# Mutating a nanobody against a DUF488 domain-containing protein

The target was a DUF488 domain-containing protein from the Terrabacteria group.

Target sequence: MDHIKIKRVYEPPEDTDGKRILVDRLWPRGISKKRAALDSWAKEIAPSPDLRKWFGHEAKKLNDFGKAYRGELTRNPDAMAWASKIADWLKQGDVTLLYAAKNPQVNHALILKDWLEQKILKIEI

Starting nanobody, numbered sequentially along the chain: QVQLQESGGGLVQAGGSLRLSCAASGSIESFDDAGWYRQAPGKQREFVAISVGKIKLAAGSVKGRFTISRDNAKNTVYLQMNSLEPEDTAVYYCNVANEDNAYWGQGTQVTVSA

Predicted structure:
């Protein structure tokens, strides 16, 4: 039962998290590296600074943000490299994408999870 | 597969204007975004402007001076460049992308003289 999950970085680490990957560009405020317990920090696949600034975590912008962010991921060779690495990790357990944003329904990790799942499905075929 | 060809580059004096065009070999309606990027000698390719849905976003260094537009009926993406500065000198690349694919043009040189 190997899944990509998303979780706020401030929630306690759990054994069921599997590989823990931070997907924010900047280090989250108020958390130490020890407490975050990351396996990796994939800041190169976070939204660009200009797009992040425009988005501002506003719910009304989520749909348009998602279109733009998917375009950024598709243009970014590091994103395909991460999709391949995550596909390999999923053979051995779950992978959890960690983010700092307060709203679990309005954040970039939702978009990234969906994009990765689509790419990984195509790799396995 | 779509092929992109930029045109409209050249030499222009500081303060001048230039309009870049990017002609696509086929329909660009299936691409969620269209964009312009640039690369100066010895530097990495950097973001200039993007158009996706109702979003038009420009890099801070060109905000207010450069405007992206697209004409799906003509399969063409444009970049209107006003108030050009020597620092805008670069090869400019057009791009279209969706969740599955991204296609780049071969680039057009823009040179801004002092």

All structures and binding effects described here were computed by a predictive model, and none was measured in a laboratory.

(1) The first variant combined L57K and E99Y. In the binder's CDR2 loop, L57 lay against target D50, L51 and W54, while E99 in CDR3 formed a salt bridge with target R70 and backbone hydrogen bonds to T74, W115 and K119. Predicted binding was far weaker, and the starting design remained the running best. The variant could not be placed reliably on the target. A charge beside the nonpolar L51 and W54, or a bulky ring at 99, could have been responsible.

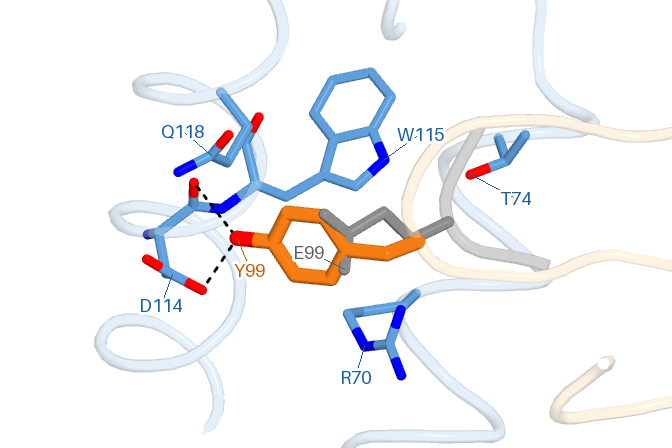
Binder mutation E99Y near target R70, T74 and W115, with the old side chain in gray, the new one in orange and target residues in blue. Only one of the repeated predictions is pictured each time, with dashes for its possible hydrogen bonds; only those that persist from model to model count as bonds in the text.

(2) N95Q and A102Q changed two CDR3 residues that both rested on target R75, with N95 also hydrogen bonding to it. Predicted affinity fell sharply, and the pair was dropped. No dependable binding geometry emerged. Both replacements were longer than the originals, so they may have crowded the arginine.

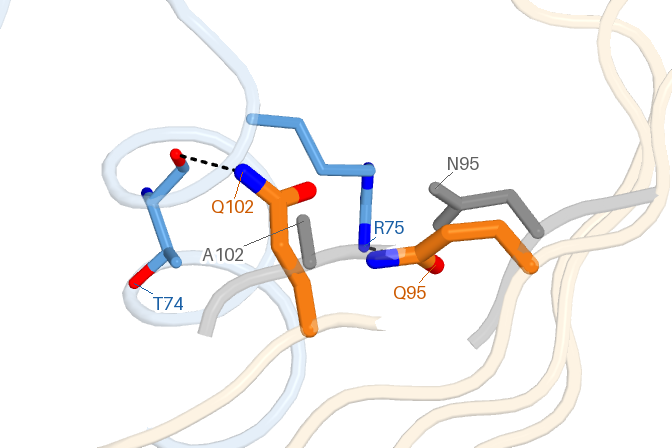
Binder mutations N95Q and A102Q beside target T74 and R75.

(3) D33W put a tryptophan in CDR1, where the aspartate had formed a salt bridge with target R75. The mutation was predicted to weaken binding greatly and was not kept. With the complex left uncertain, there were no new contacts to read. The large ring probably fitted poorly in a spot that had held a small polar partner for the arginine.

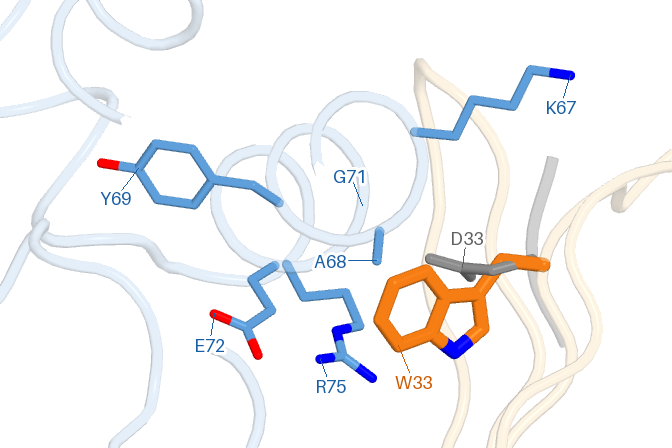
Binder mutation D33W among target A68, G71, E72 and R75.

(4) Next came A34V and E99T. Binder A34 had no consistent contact with the target, whereas E99 paired with target R70 but also sat near the like-charged D114. Predicted binding was stronger, and this variant became the running best. V34 likewise made no regular contact, and T99 gave up the salt bridge while keeping backbone hydrogen bonds to target T74 and K119. Relief of repulsion from D114 may have helped, or valine may have steadied the nanobody itself, but neither mutation was tested alone.

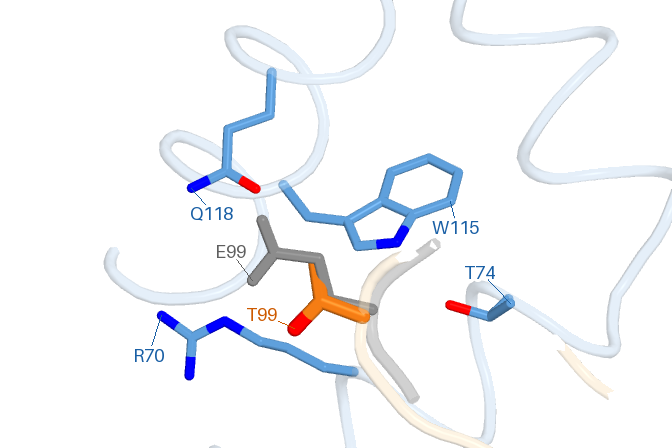
Binder mutation E99T with target R70, T74, W115 and Q118.

(5) N101L and A102G altered neighbors in CDR3, where N101 only grazed target T74 and A102 sat against R75. The predicted effect was strongly negative, so the running best stood. The model found no convincing arrangement of the two proteins. Glycine may have loosened the loop while removing a methyl group from beside R75, and leucine may have been a poor match for a position with so little to pack against.

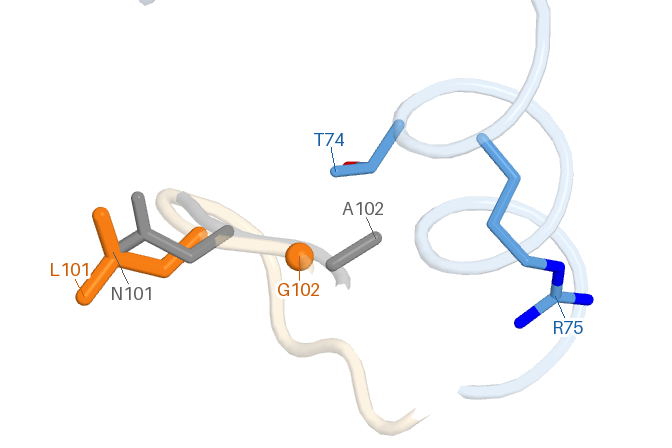
Binder mutations N101L and A102G near target T74 and R75.

(6) N95Y, made on its own, replaced the binder asparagine that hydrogen bonded to target R75. Predicted affinity fell steeply, and N95 was retained. The variant had no trustworthy bound structure. A reasonable inference is that the space beside R75 suited a short amide and could not take an aromatic ring.

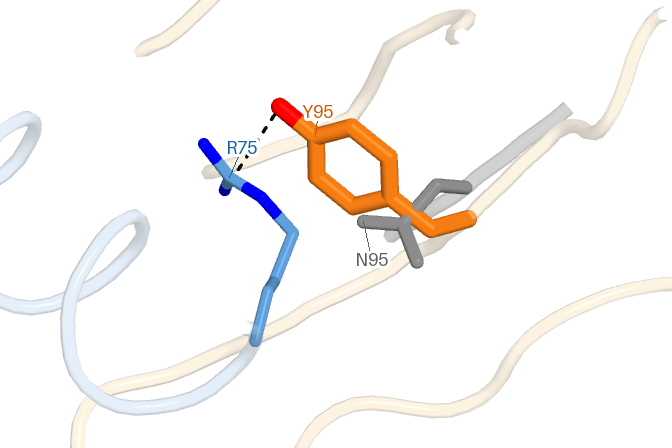
Binder mutation N95Y next to target R75.

(7) D33E lengthened the binder's acidic partner for target R75, and L57V shortened the leucine lying on target L51 and W54. Together they made predicted binding much weaker, and neither was carried forward. Their contacts could not be assigned with confidence. Although both swaps preserved chemical character, a carboxylate pushed too far or a hydrophobic group falling short could have spoiled the fit.

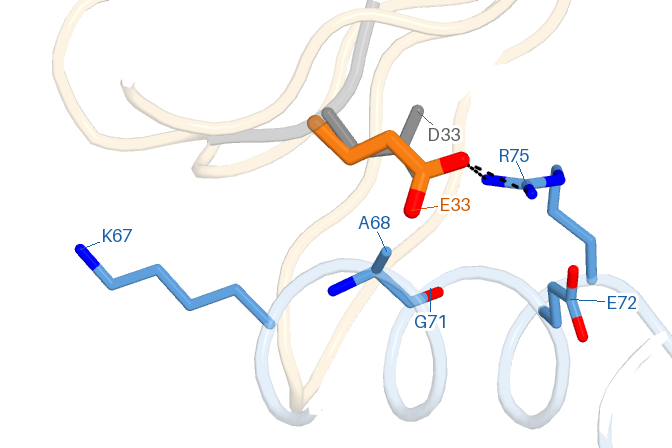
Binder mutation D33E with target A68, G71, E72 and R75.

(8) K54I in CDR2 was paired with D100H in CDR3. K54 had only brushed target D64, while D100 had made a salt bridge with target K122. Predicted affinity was about the same, and the running best did not change. I54 rested against D64, and H100 had a backbone hydrogen bond to target K119 but no salt bridge. Gains and losses may have cancelled, or neither side chain mattered much.

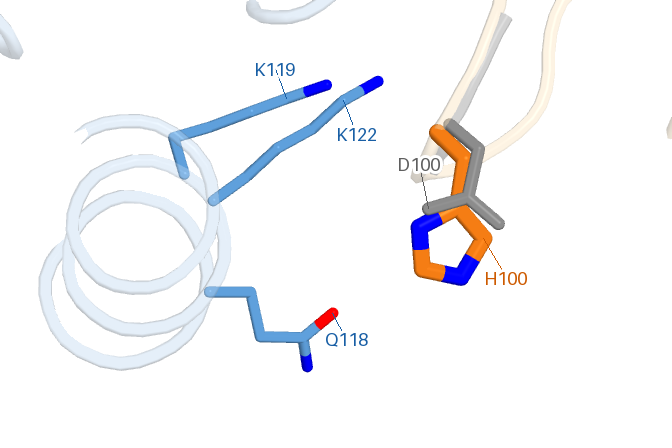
Binder mutation D100H near target Q118, K119 and K122.

(9) I55M changed a single CDR2 residue, an isoleucine in contact with target W54 and D64. Predicted affinity rose, and M55 joined A34V and E99T in the running best. The methionine lay against both L51 and W54 of the target. Its longer, unbranched side chain probably reached across this hydrophobic patch more easily than isoleucine could.

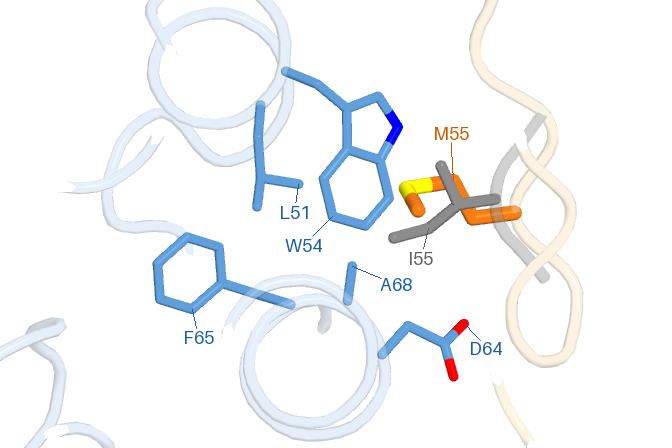
Binder mutation I55M among target L51, W54, D64, F65 and A68.

(10) D32R and V52K introduced two positive charges into the binder. D32 in CDR1 had touched target K67, and V52 in CDR2 had touched K67 and A68. The pair was predicted to weaken binding severely and was discarded. No reliable complex was obtained. Repulsion from K67 is a plausible cause for either mutation, and lysine may also have been too long for position 52.

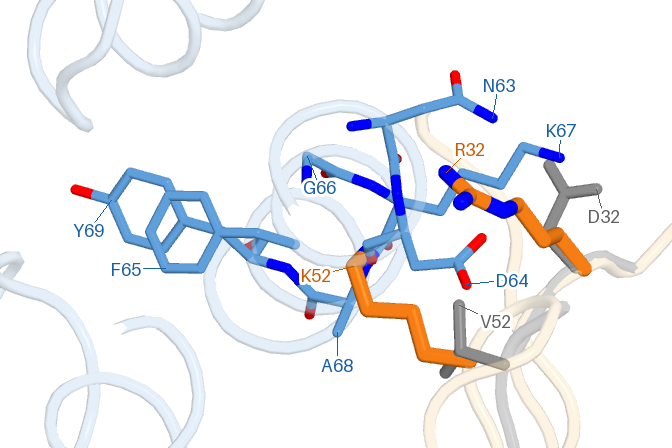
Binder mutations D32R and V52K, laid onto the earlier design's pose, near target D64, K67 and A68.

(11) D32E and V52A changed the same two binder residues, the aspartate against target K67 and the valine against K67 and A68. The predicted effect was positive, and both entered the running best. E32 stayed on K67 and added a salt bridge to target R70, while A52 kept both of valine's partners. Elsewhere, binder M55 gained a backbone hydrogen bond to target D64, and binder T99 traded a contact it had by then with R70 for packing against W115 and Q118. Glutamate's extra reach and a closer fit around alanine may both have contributed.

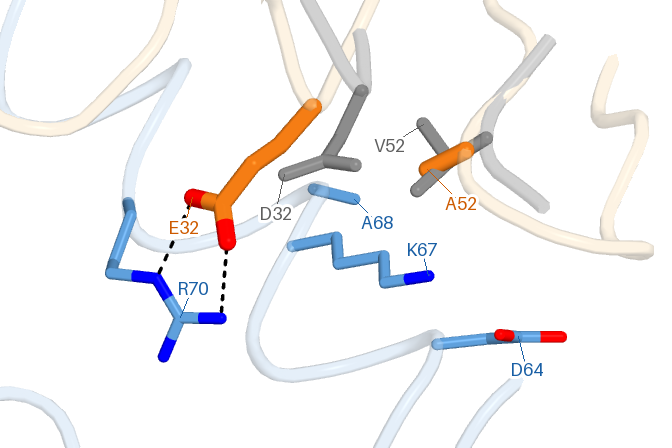
Binder mutations D32E and V52A with target D64, K67, A68 and R70.

(12) A52G and L57K both fell in CDR2, where A52 met target K67 and A68, and L57 covered target D50, L51 and W54. Predicted binding was far weaker, leaving the running best in place. The model could not settle on a bound position. Both variants containing L57K had now fared badly, which suggested that lysine did not suit the hydrophobic patch, although each carried a second mutation.

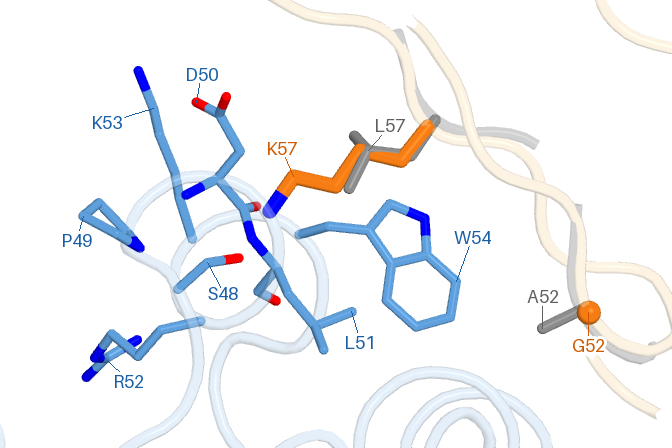
The binder's A52G and L57K variant, laid onto the earlier design's pose, with target D50, L51 and W54.

(13) D33S came with A58Y. Binder D33 had touched target A68 and paired with R75, while A58 in CDR2 had no regular partner. The predicted effect was roughly neutral, and the variant was not adopted. S33 hydrogen bonded to R75, and Y58 only skimmed target D50. Binder A97 gained contact with R75, and binder F47 lost its contact with D50. The salt bridge therefore seemed replaceable, at least in this pairing, when a small polar group still engaged the arginine.

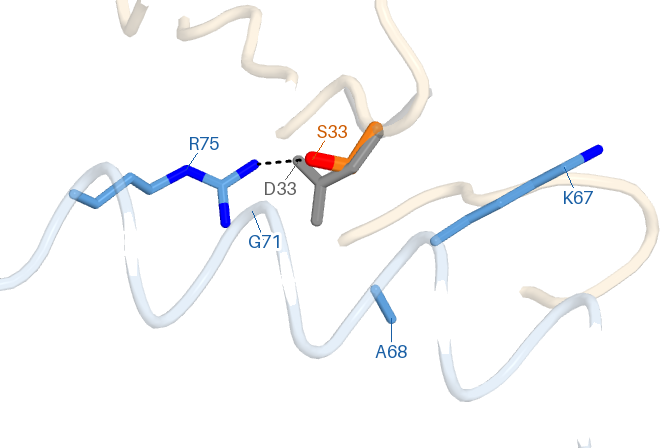
Binder mutation D33S beside target K67, A68, G71 and R75.

(14) G53Y and M55N were made together in CDR2. G53 had been in marginal contact with target D64 and K67, and M55 had lain on L51 and W54 with a backbone hydrogen bond to D64. Predicted affinity fell a long way, and both mutations were set aside. The resulting structure was too uncertain to interpret. Asparagine would be a poor substitute for methionine on a nonpolar surface, and tyrosine may not have fitted where glycine had been.

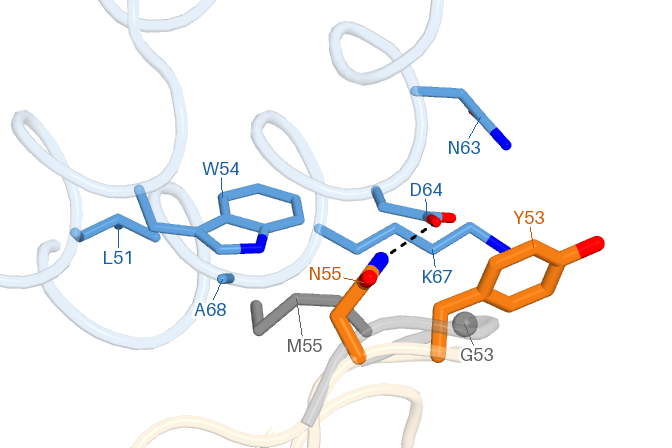
Binder mutations G53Y and M55N near target L51, W54, D64 and K67.

(15) K54R was combined with A102Q. In the running best, K54 made a backbone hydrogen bond to target D64, and A102 sat against target T74 and R75. Predicted binding was weaker, so neither mutation was kept. R54 and Q102 preserved those contacts, but binder D100 lost its backbone hydrogen bond to target K119. Glutamine may have nudged CDR3, though the contacts did not show which mutation was responsible. Because this complex held together with A102Q, N95Q became the likelier main cause of the larger loss in variant 2.

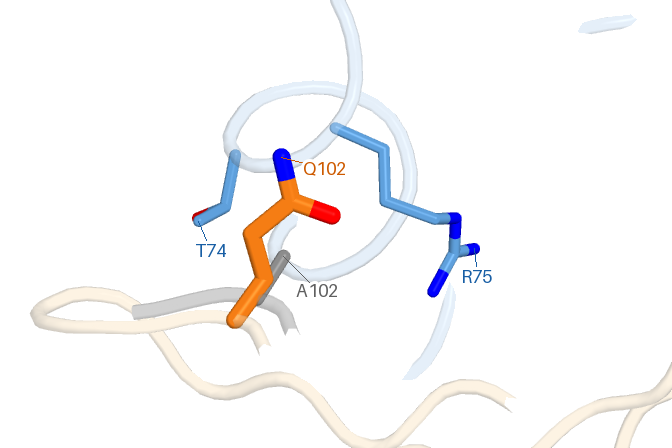
Binder mutation A102Q next to target T74 and R75.

(16) N95E and T99Y altered two CDR3 positions. N95 had hydrogen bonded to target R75, and T99 had rested on target W115 and Q118 with backbone hydrogen bonds to T74 and K119. The combination was predicted to weaken binding greatly, and the running best was unchanged. No credible placement on the target was found. Glutamate offered a charge complementary to R75, but like every replacement tried at 95 it was larger than asparagine. Tyrosine at 99 had also been part of variant 1, so excess bulk at either site could explain the result.

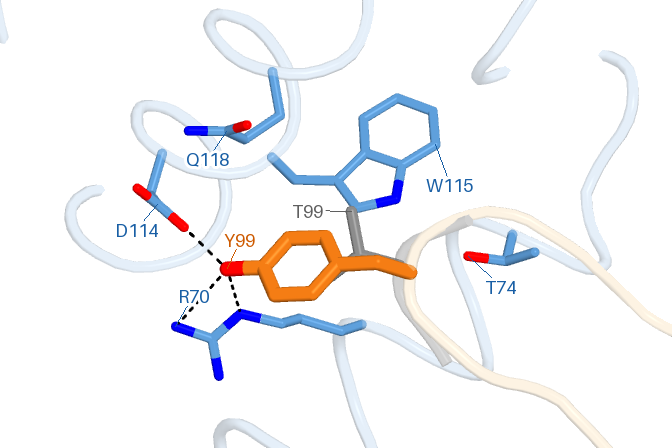
Binder mutation T99Y with target R70, T74, D114, W115 and Q118.

The best design overall was variant 11, which carried D32E, A34V, V52A, I55M and E99T. Its interface was modelled with confidence, and its predicted binding was far stronger than that of the starting nanobody.

Final sequence: QVQLQESGGGLVQAGGSLRLSCAASGSIESFEDVGWYRQAPGKQREFVAISAGKMKLAAGSVKGRFTISRDNAKNTVYLQMNSLEPEDTAVYYCNVANTDNAYWGQGTQVTVSA

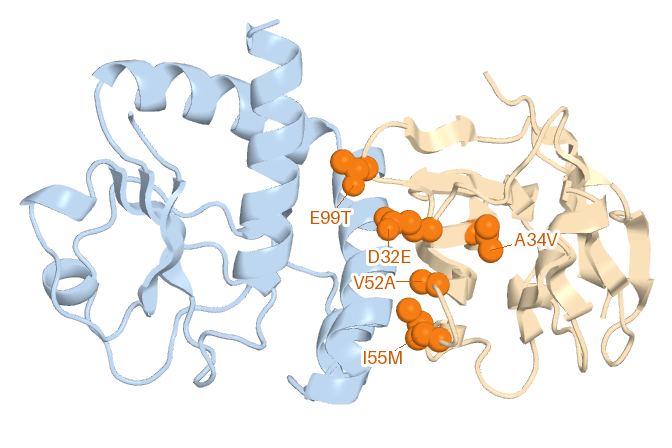
The whole final complex, with the target in pale blue, the binder in pale orange and the side chains that differ from the start as orange spheres.

Taken together, the predictions favored a close fit around target R75, supplied by binder D33, N95 and A102 along with the framework aromatics Y37 and W104. Position 33 suited a short polar side chain, either aspartate or, in one pairing, serine. Position 95 did best as asparagine and position 102 as alanine. The clearest thing to avoid was a large ring at 33 or 95, since each alone sharply weakened predicted binding.

On target L51 and W54, the predictions favored hydrophobic side chains with enough reach, namely methionine at binder position 55 and leucine at 57. Near target K67, A68 and R70, they preferred glutamate at 32 together with a small alanine at 52. In CDR3, binder residues 98 to 100 held target T74 and K119 through backbone hydrogen bonds, and a compact threonine at 99 was favored in company with V34. The salt bridge from binder D100 to target K122 appeared less important.

Variants with positive charges at binder positions 32, 52 or 57, glycine at 52 or 102, or tyrosine at 99 all had much weaker predicted binding. Those choices are also best avoided, though each was seen only alongside another mutation.